User: I have a target and a starting minibinder of 78 residues, and I want to learn what makes a design better here. The target is the DUF7344 domain-containing protein from Natrarchaeobaculum sulfurireducens, perhaps one domain of it.
Target sequence: MTLYVNRSSAGKDRSVGRGVTPATDDPFSRKQLENVLKNSRRRAVLRRLLTEPDGEQIAVRTLVADVADAEHDATAVTTLLERRQRVHVSLSRTHLPLLESRGFISYDRERGLVSPGRELLAVEDLLEKS
Starting binder sequence: SLSKKERKKLEKIFSKPGFKKKFYKYIKGELDFEVFSIVDEAMFAGDGGPEKMIDYMEDNYTPEQYKKVFKKLIKIFN

Predicted structure:
Amino acid sequence: MTLYVNRSSAGKDRSVGRGVTPATDDPFSRKQLENVLKNSRRRAVLRRLLTEPDGEQIAVRTLVADVADAEHDATAVTTLLERRQRVHVSLSRTHLPLLESRGFISYDRERGLVSPGRELLAVEDLLEKS
Amino acid sequence: SLSKKERKKLEKIFSKPGFKKKFYKYIKGELDFEVFSIVDEAMFAGDGGPEKMIDYMEDNYTPEQYKKVFKKLIKIFN
């Protein structure tokens, strides 16, 4: 989306074209996909979106709950609410922006909603192999 | 990636007694949520110690991000 890069917060502002990725035929190298998939929280977000009905948005709060509940040992000293808050900060400040910048998701910060991005299907086979 | 020198300095910082308490006290005052979440996540994932925390940060974040963490920690602990 070329209009997407008219703001400096979109990262590589002048790289609106395709300076980040090769041509449209091969959107990402295997290495770039492997790097995105190294983090368990990013994998969990992508898997959740792939299992939802076509194009449905998911609340960040739902993603946070899924990730926090899957990661934490019931014997940890941290309360469940504190664990969810930490995951919320991690997703909202680091992982969701990273996934959005790579085109895997669309992240509406004001509404707290996440929806599939154009590149989501590129990782489907890799995630299913795990 | 982090240089050998940077990595050794981080290992020393992460090994300090009281690292966790001092880090969270300072970062809370600065409201640097990105550094907070990166270090917090690395502590969870690096349960076994400083070297694993550094490996985690390098594997899961960009050089801009984990070098920002490095600079912040040097400032707090030096």
Which part of the target is in play?

Advisor: A mostly helical patch, rich in positive charge: K38, R41, R42, R83, R86, R93 and R102. Among these sit one acid, E71, the polar N35, N39, S40, S90, T94 and H95, and the greasy V89 and L98. The starting binder has no reliably predicted placement on it, so its contacts can't be read. Everything here is computed: a structure prediction model supplies the poses and its interface score labels each mutation, with no assay behind either.

User: Take the starting design as the parent sequence. Relative to it, is the F44→N variant a tighter or a looser binder?

Advisor: Looser, by prediction, and the parent sequence stays. F44 is on the binder's third helix, and the mutation swaps a large aromatic ring for a small polar amide. Neither version is placed confidently, so no contact explains the drop. Lost aromatic surface is a plausible reason, no more.

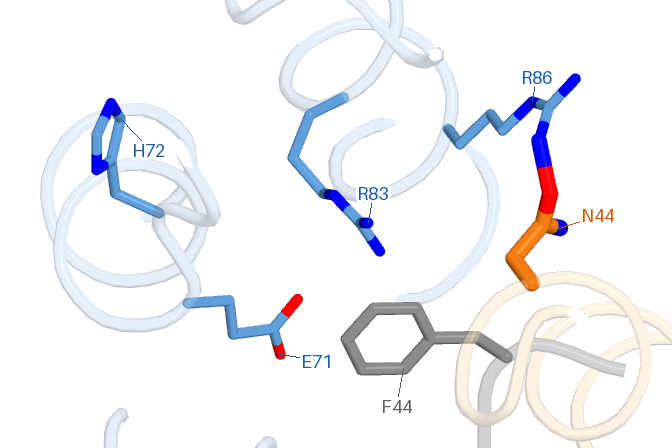
Close-up of F44→N, with the old side chain in gray, the new one in orange and target residues E71, H72, R83 and R86 in blue. Only one of the repeated predictions is pictured each time, with dashes for its possible hydrogen bonds; some don't hold up in repeat predictions, and the text doesn't count them.

User: Tighter or looser binding after Y61→I, in the loop after helix 4?

Advisor: Looser, according to the model, so Y61 stays. Isoleucine is still hydrophobic but has no ring and no hydroxyl, and one of those may matter. With both poses uncertain, the contacts can't say which.

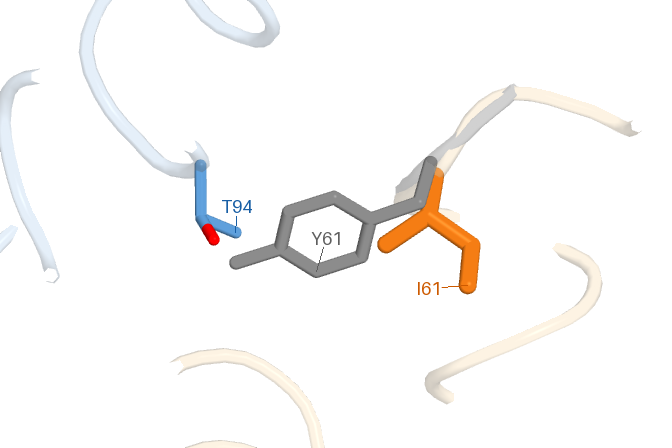
Close-up of Y61→I, with the old binder laid onto the new pose and target residue T94 drawn.

User: How would binding shift if the binder took on I38→H, on helix 3?

Advisor: It would probably weaken, and the parent sequence is unchanged. Histidine is more polar than isoleucine and can carry positive charge, which may sit poorly beside so basic a patch. That is inferred from chemistry alone, since neither pose is dependable.

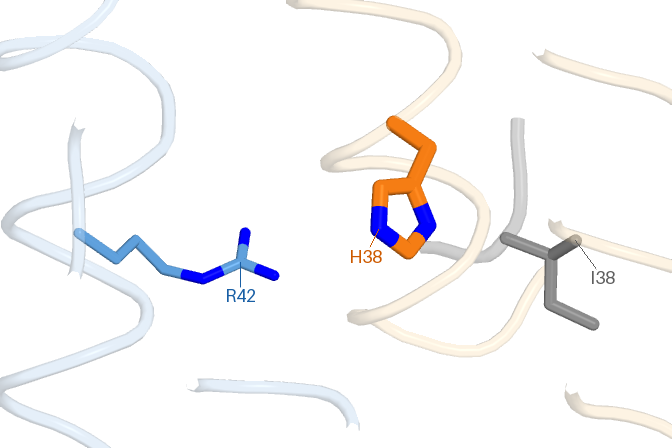
Close-up of I38→H, with the old binder laid onto the new pose and target residue R42 drawn.

User: Back to the loop: relative to the parent sequence, is the Y61→D variant tighter or looser?

Advisor: Looser again, as predicted, and Y61 remains. Aspartate brings a negative charge that might have suited a basic surface, but it gives up the aromatic ring. Isoleucine lacks that ring too, so the ring may be what counts here. There is still no trustworthy pose to check this against.

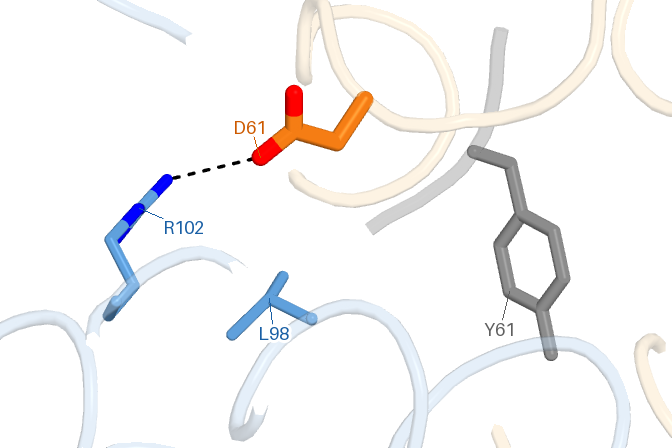
Close-up of Y61→D, with the old binder laid onto the new pose and target residues L98 and R102 drawn.

User: Tighter or looser after A45→F/G49→D/D59→N, which touch helix 3, a loop and helix 4?

Advisor: Much tighter, in the model's estimate, and all three mutations carry forward into a new parent sequence. The binder now has a confident placement. F45 lies against the target's E71, N59 only grazes N35 and K38, and D49 makes no lasting contact. F45 has the clearest new contact, but the three arrive together, so none can be given the credit.

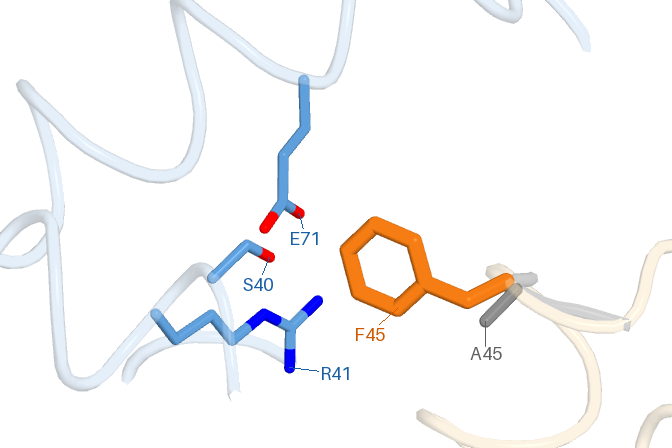
Close-up of A45→F, with target residues S40, R41 and E71 drawn.

User: How would binding shift if this new parent took on F45→H/N59→F/Y61→I?

Advisor: It would likely weaken a great deal, so the parent sequence stays. Before the change, F45 covers E71, while Y61 rests on T94 and H95 and hydrogen-bonds to H95. Afterwards the confident placement is gone. Losing two aromatic contacts at once may be the reason, though the round can't separate the three mutations.

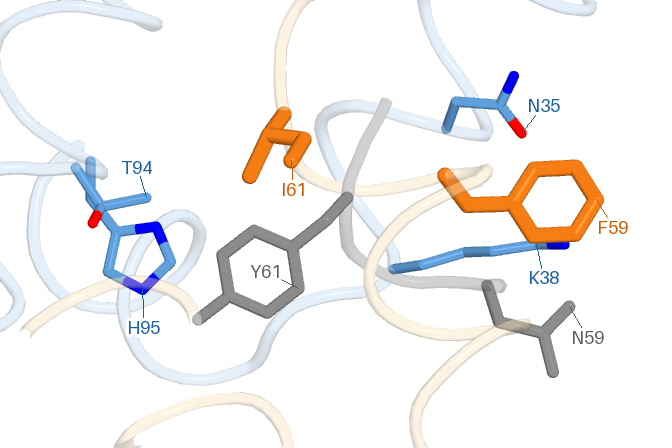
Close-up of N59→F and Y61→I, with target residues N35, K38, T94 and H95 drawn.

User: Relative to the parent sequence, is the F33→E/E41→S/F44→E variant, all on helix 3, tighter or looser?

Advisor: Far looser, by prediction, and none of it is kept. In the parent, F33 sits against V89 and R93, and F44 against E71 and R83. E41 pairs its charge with R41 and hydrogen-bonds to N39, S90 and H95. The variant has no reliable pose. It removes two aromatic rings and R41's acidic partner together, which probably costs contact, but the shares can't be divided.

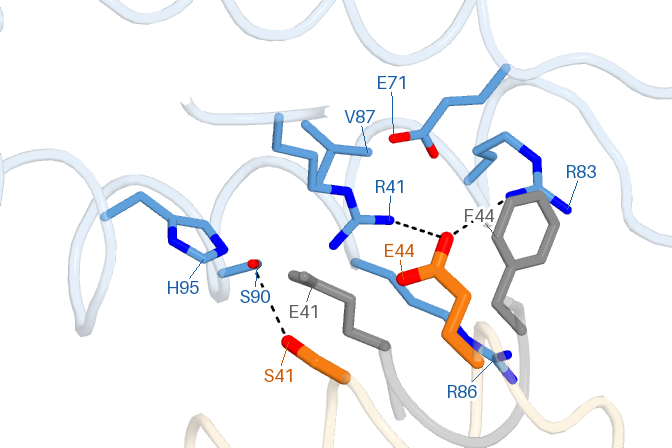
Close-up of E41→S and F44→E, with target residues R41, E71, R83, R86, V87, S90 and H95 drawn.

User: Tighter or looser binding after E58→K, on helix 4?

Advisor: Much looser, the model suggests, and E58 stays. E58 itself has no stable contact, while K58 just brushes K38, another lysine. The binder also settles differently: K20 ends up near R86, Y24 gains contact with R86, and the hydrogen bonds from Y56 and N60 to N39 disappear. Added positive charge facing a basic patch is a likely cause.

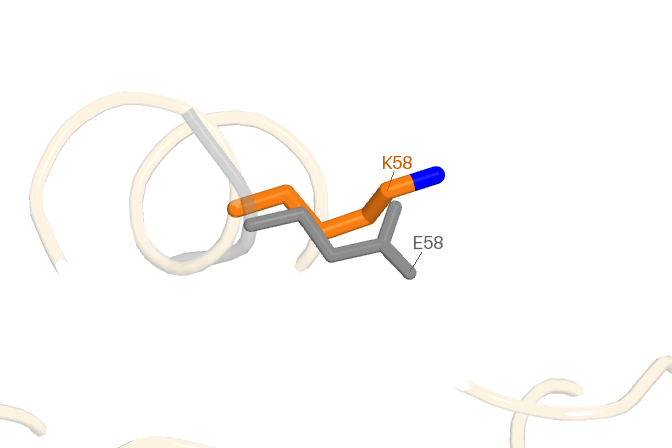
Close-up of E58→K, with the old binder laid onto the new pose and no target residue near enough to be drawn.

User: How would binding shift with F33→S/D40→E/F45→Y, again on helix 3?

Advisor: It would likely weaken strongly, and the parent sequence holds. E40 keeps the salt bridges that D40 makes with R83 and R86. By contrast, S33 retains only a light touch on V89 and loses R93, and Y45 no longer holds on to E71. The pose moves as well, and S37 comes away from V89. The lost contacts at 33 and 45 fit the result, but the mutations are not tested apart here.

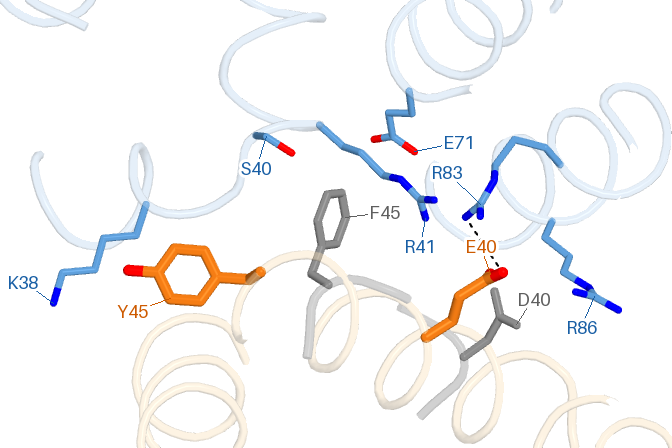
Close-up of D40→E and F45→Y, with target residues K38, S40, R41, E71, R83 and R86 drawn.

User: Relative to the parent sequence, is the D55→E variant, on helix 4, tighter or looser?

Advisor: Looser, as computed, so D55 stays. Both side chains are acidic, glutamate being one carbon longer, and neither has a lasting contact with the target. The contacts don't explain this one.

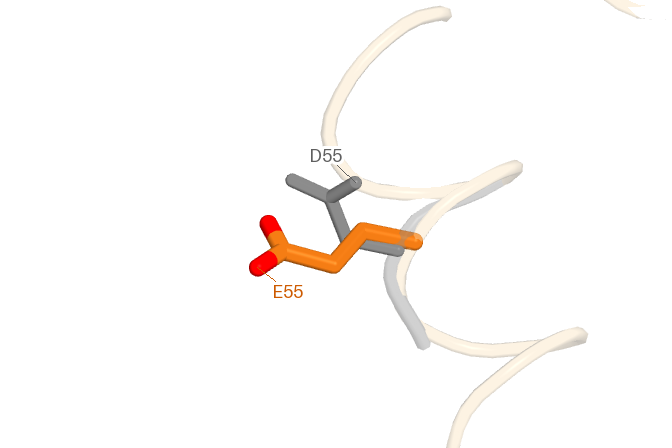
Close-up of D55→E, with no target residue near enough to be drawn.

User: Tighter or looser after Q65→I, on helix 5?

Advisor: Much looser, in the prediction, and Q65 is retained. Q65 only skims T94, yet with isoleucine the confident pose is lost. Isoleucine can't hydrogen-bond through its side chain as glutamine can, but so slight a contact hardly accounts for so large a drop.

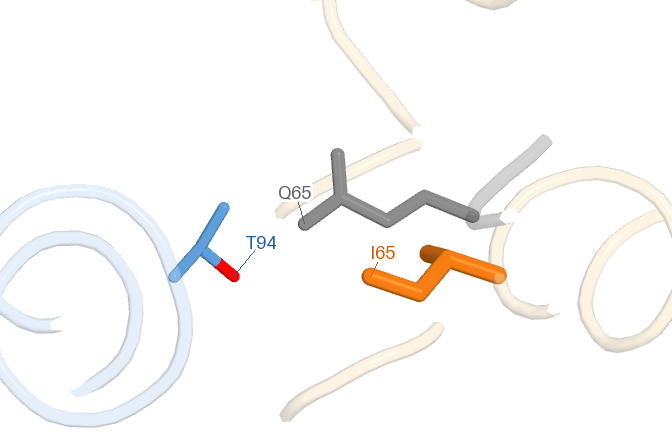
Close-up of Q65→I, with target residue T94 drawn.

User: How would binding shift if F45→Y were made by itself?

Advisor: It would probably weaken sharply, so F45 stays. Phenylalanine rests against E71, and the tyrosine version has no dependable placement. The two differ by a single hydroxyl, so the added polar group is the only chemical change, but the contacts don't show why it matters so much.

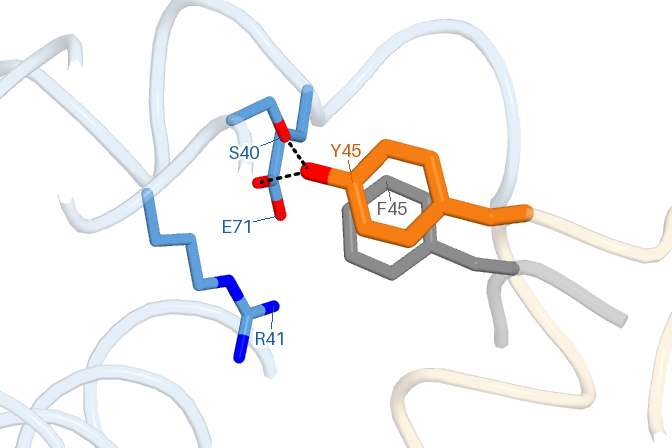
Close-up of F45→Y, with target residues S40, R41 and E71 drawn.

User: Relative to the parent sequence, is the L2→F variant, near the binder's start, tighter or looser?

Advisor: Tighter, by prediction, and F2 joins the parent sequence. Neither L2 nor F2 has a steady contact with the target, and Y61 even loses its hydrogen bond to H95. The gain must come from something the contacts don't reveal, perhaps within the binder itself.

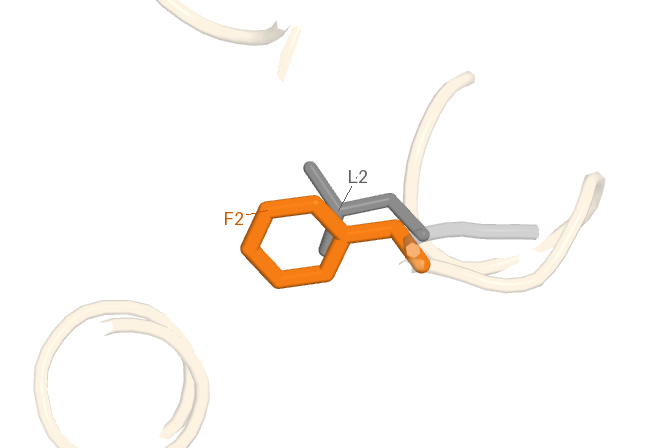
Close-up of L2→F, with no target residue near enough to be drawn.

User: Tighter or looser after E34→V/I38→G/Y61→L on that updated parent?

Advisor: Far looser, the model indicates, and the parent sequence is unchanged. E34 lightly meets R93 and T94, I38 covers T94, and Y61 lies on T94 and H95. The variant has no confident pose. It gives up an acid near an arginine, a greasy side chain and an aromatic ring, any of which could contribute.

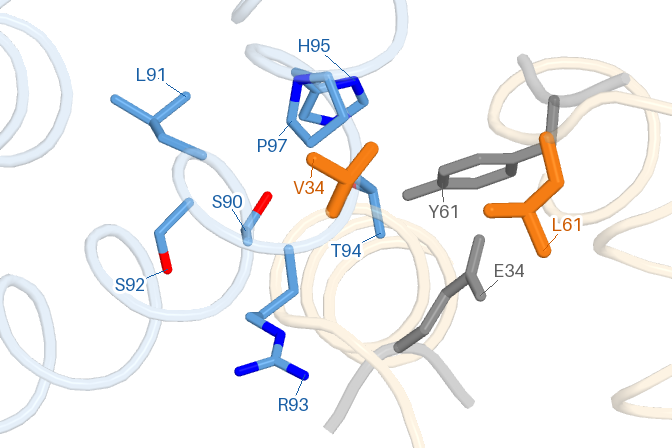
Close-up of Y61→L and E34→V, with the variant laid onto the earlier design's pose and target residues S90, L91, S92, R93, T94, H95 and P97 drawn.

User: How would binding shift if the binder took on F45→R?

Advisor: It would probably not shift, so the parent sequence keeps F45. The contact changes in kind: R45 forms a salt bridge with E71 and a hydrogen bond to S40, where F45 simply lies against E71. Opposite charges plausibly make up for the lost ring.

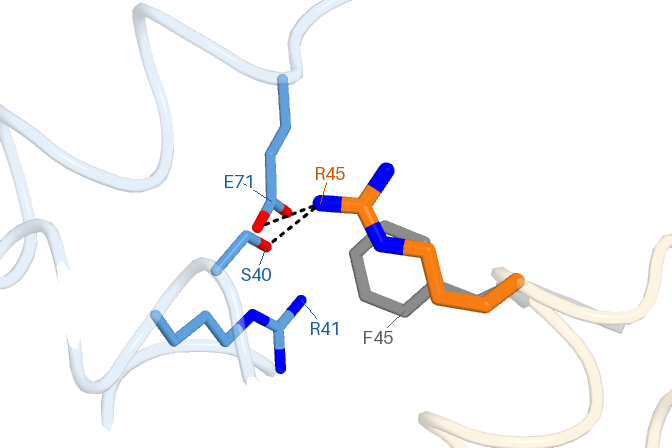
Close-up of F45→R, with target residues S40, R41 and E71 drawn.

User: Relative to the parent sequence, is the S37→A variant, on helix 3, tighter or looser?

Advisor: Tighter, as predicted, and A37 is carried forward. S37 touches V89 and S90; A37 keeps V89 and lets S90 go. Losing a hydroxyl beside a greasy valine probably suits this spot.

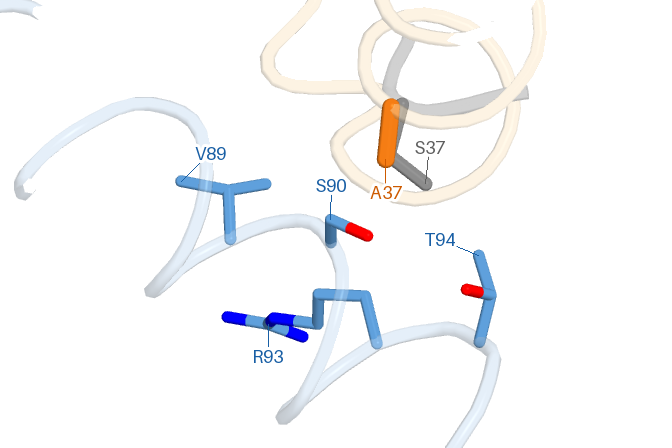
Close-up of S37→A, with target residues V89, S90, R93 and T94 drawn.

User: Which design is best overall, and what does it look like?

Advisor: The last parent sequence, carrying L2→F, S37→A, A45→F, G49→D and D59→N. It is predicted to bind far better than the start, with a confident interface.
Best design sequence: SFSKKERKKLEKIFSKPGFKKKFYKYIKGELDFEVFAIVDEAMFFGDGDPEKMIDYMENNYTPEQYKKVFKKLIKIFN

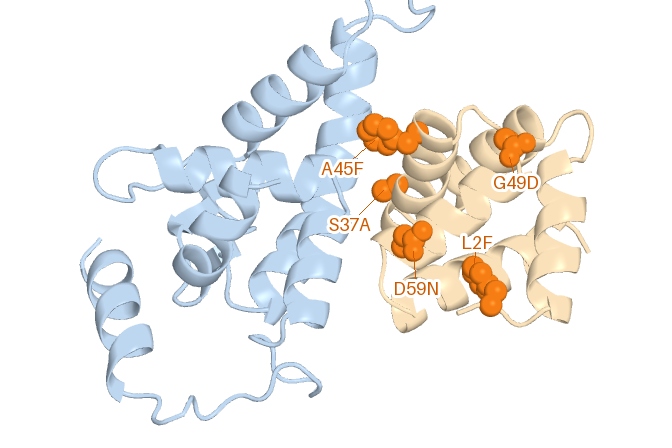
The whole final complex, with the target in pale blue, the binder in pale orange and the side chains that differ from the start as orange spheres.

User: So what does this target want from a binder?

Advisor: The predictions favor a third helix that carries most of the interface. Its aromatic residues do much of the covering: F33 on R93, F36 on V89, and F44 on E71 and R83. F44→N alone looks worse, while F33 was only replaced alongside other mutations. Small, nonpolar A37 is preferred over serine against V89, and greasy I38 suits T94 better than histidine appears to.

Acids answer the arginines: D40 pairs with R86 and E41 with R41, though both were only changed in groups. Position 45 faces E71 and accepts phenylalanine or arginine about equally. Tyrosine is strongly disfavored there, and histidine appears only in a losing trio.

Beyond that helix, keep Y61 against T94 and H95, since every replacement tried scores worse, alone or in company. Y56 and N60 hydrogen-bond to N39 and were never varied, so their worth is untested.

Avoid adding positive charge facing this basic patch, as E58→K does. Be careful too with D55 and Q65, where modest-looking changes are predicted to hurt for reasons the contacts don't show. L2→F is the reverse case, a predicted gain without a target contact. Whether any of these designs really binds is unknown.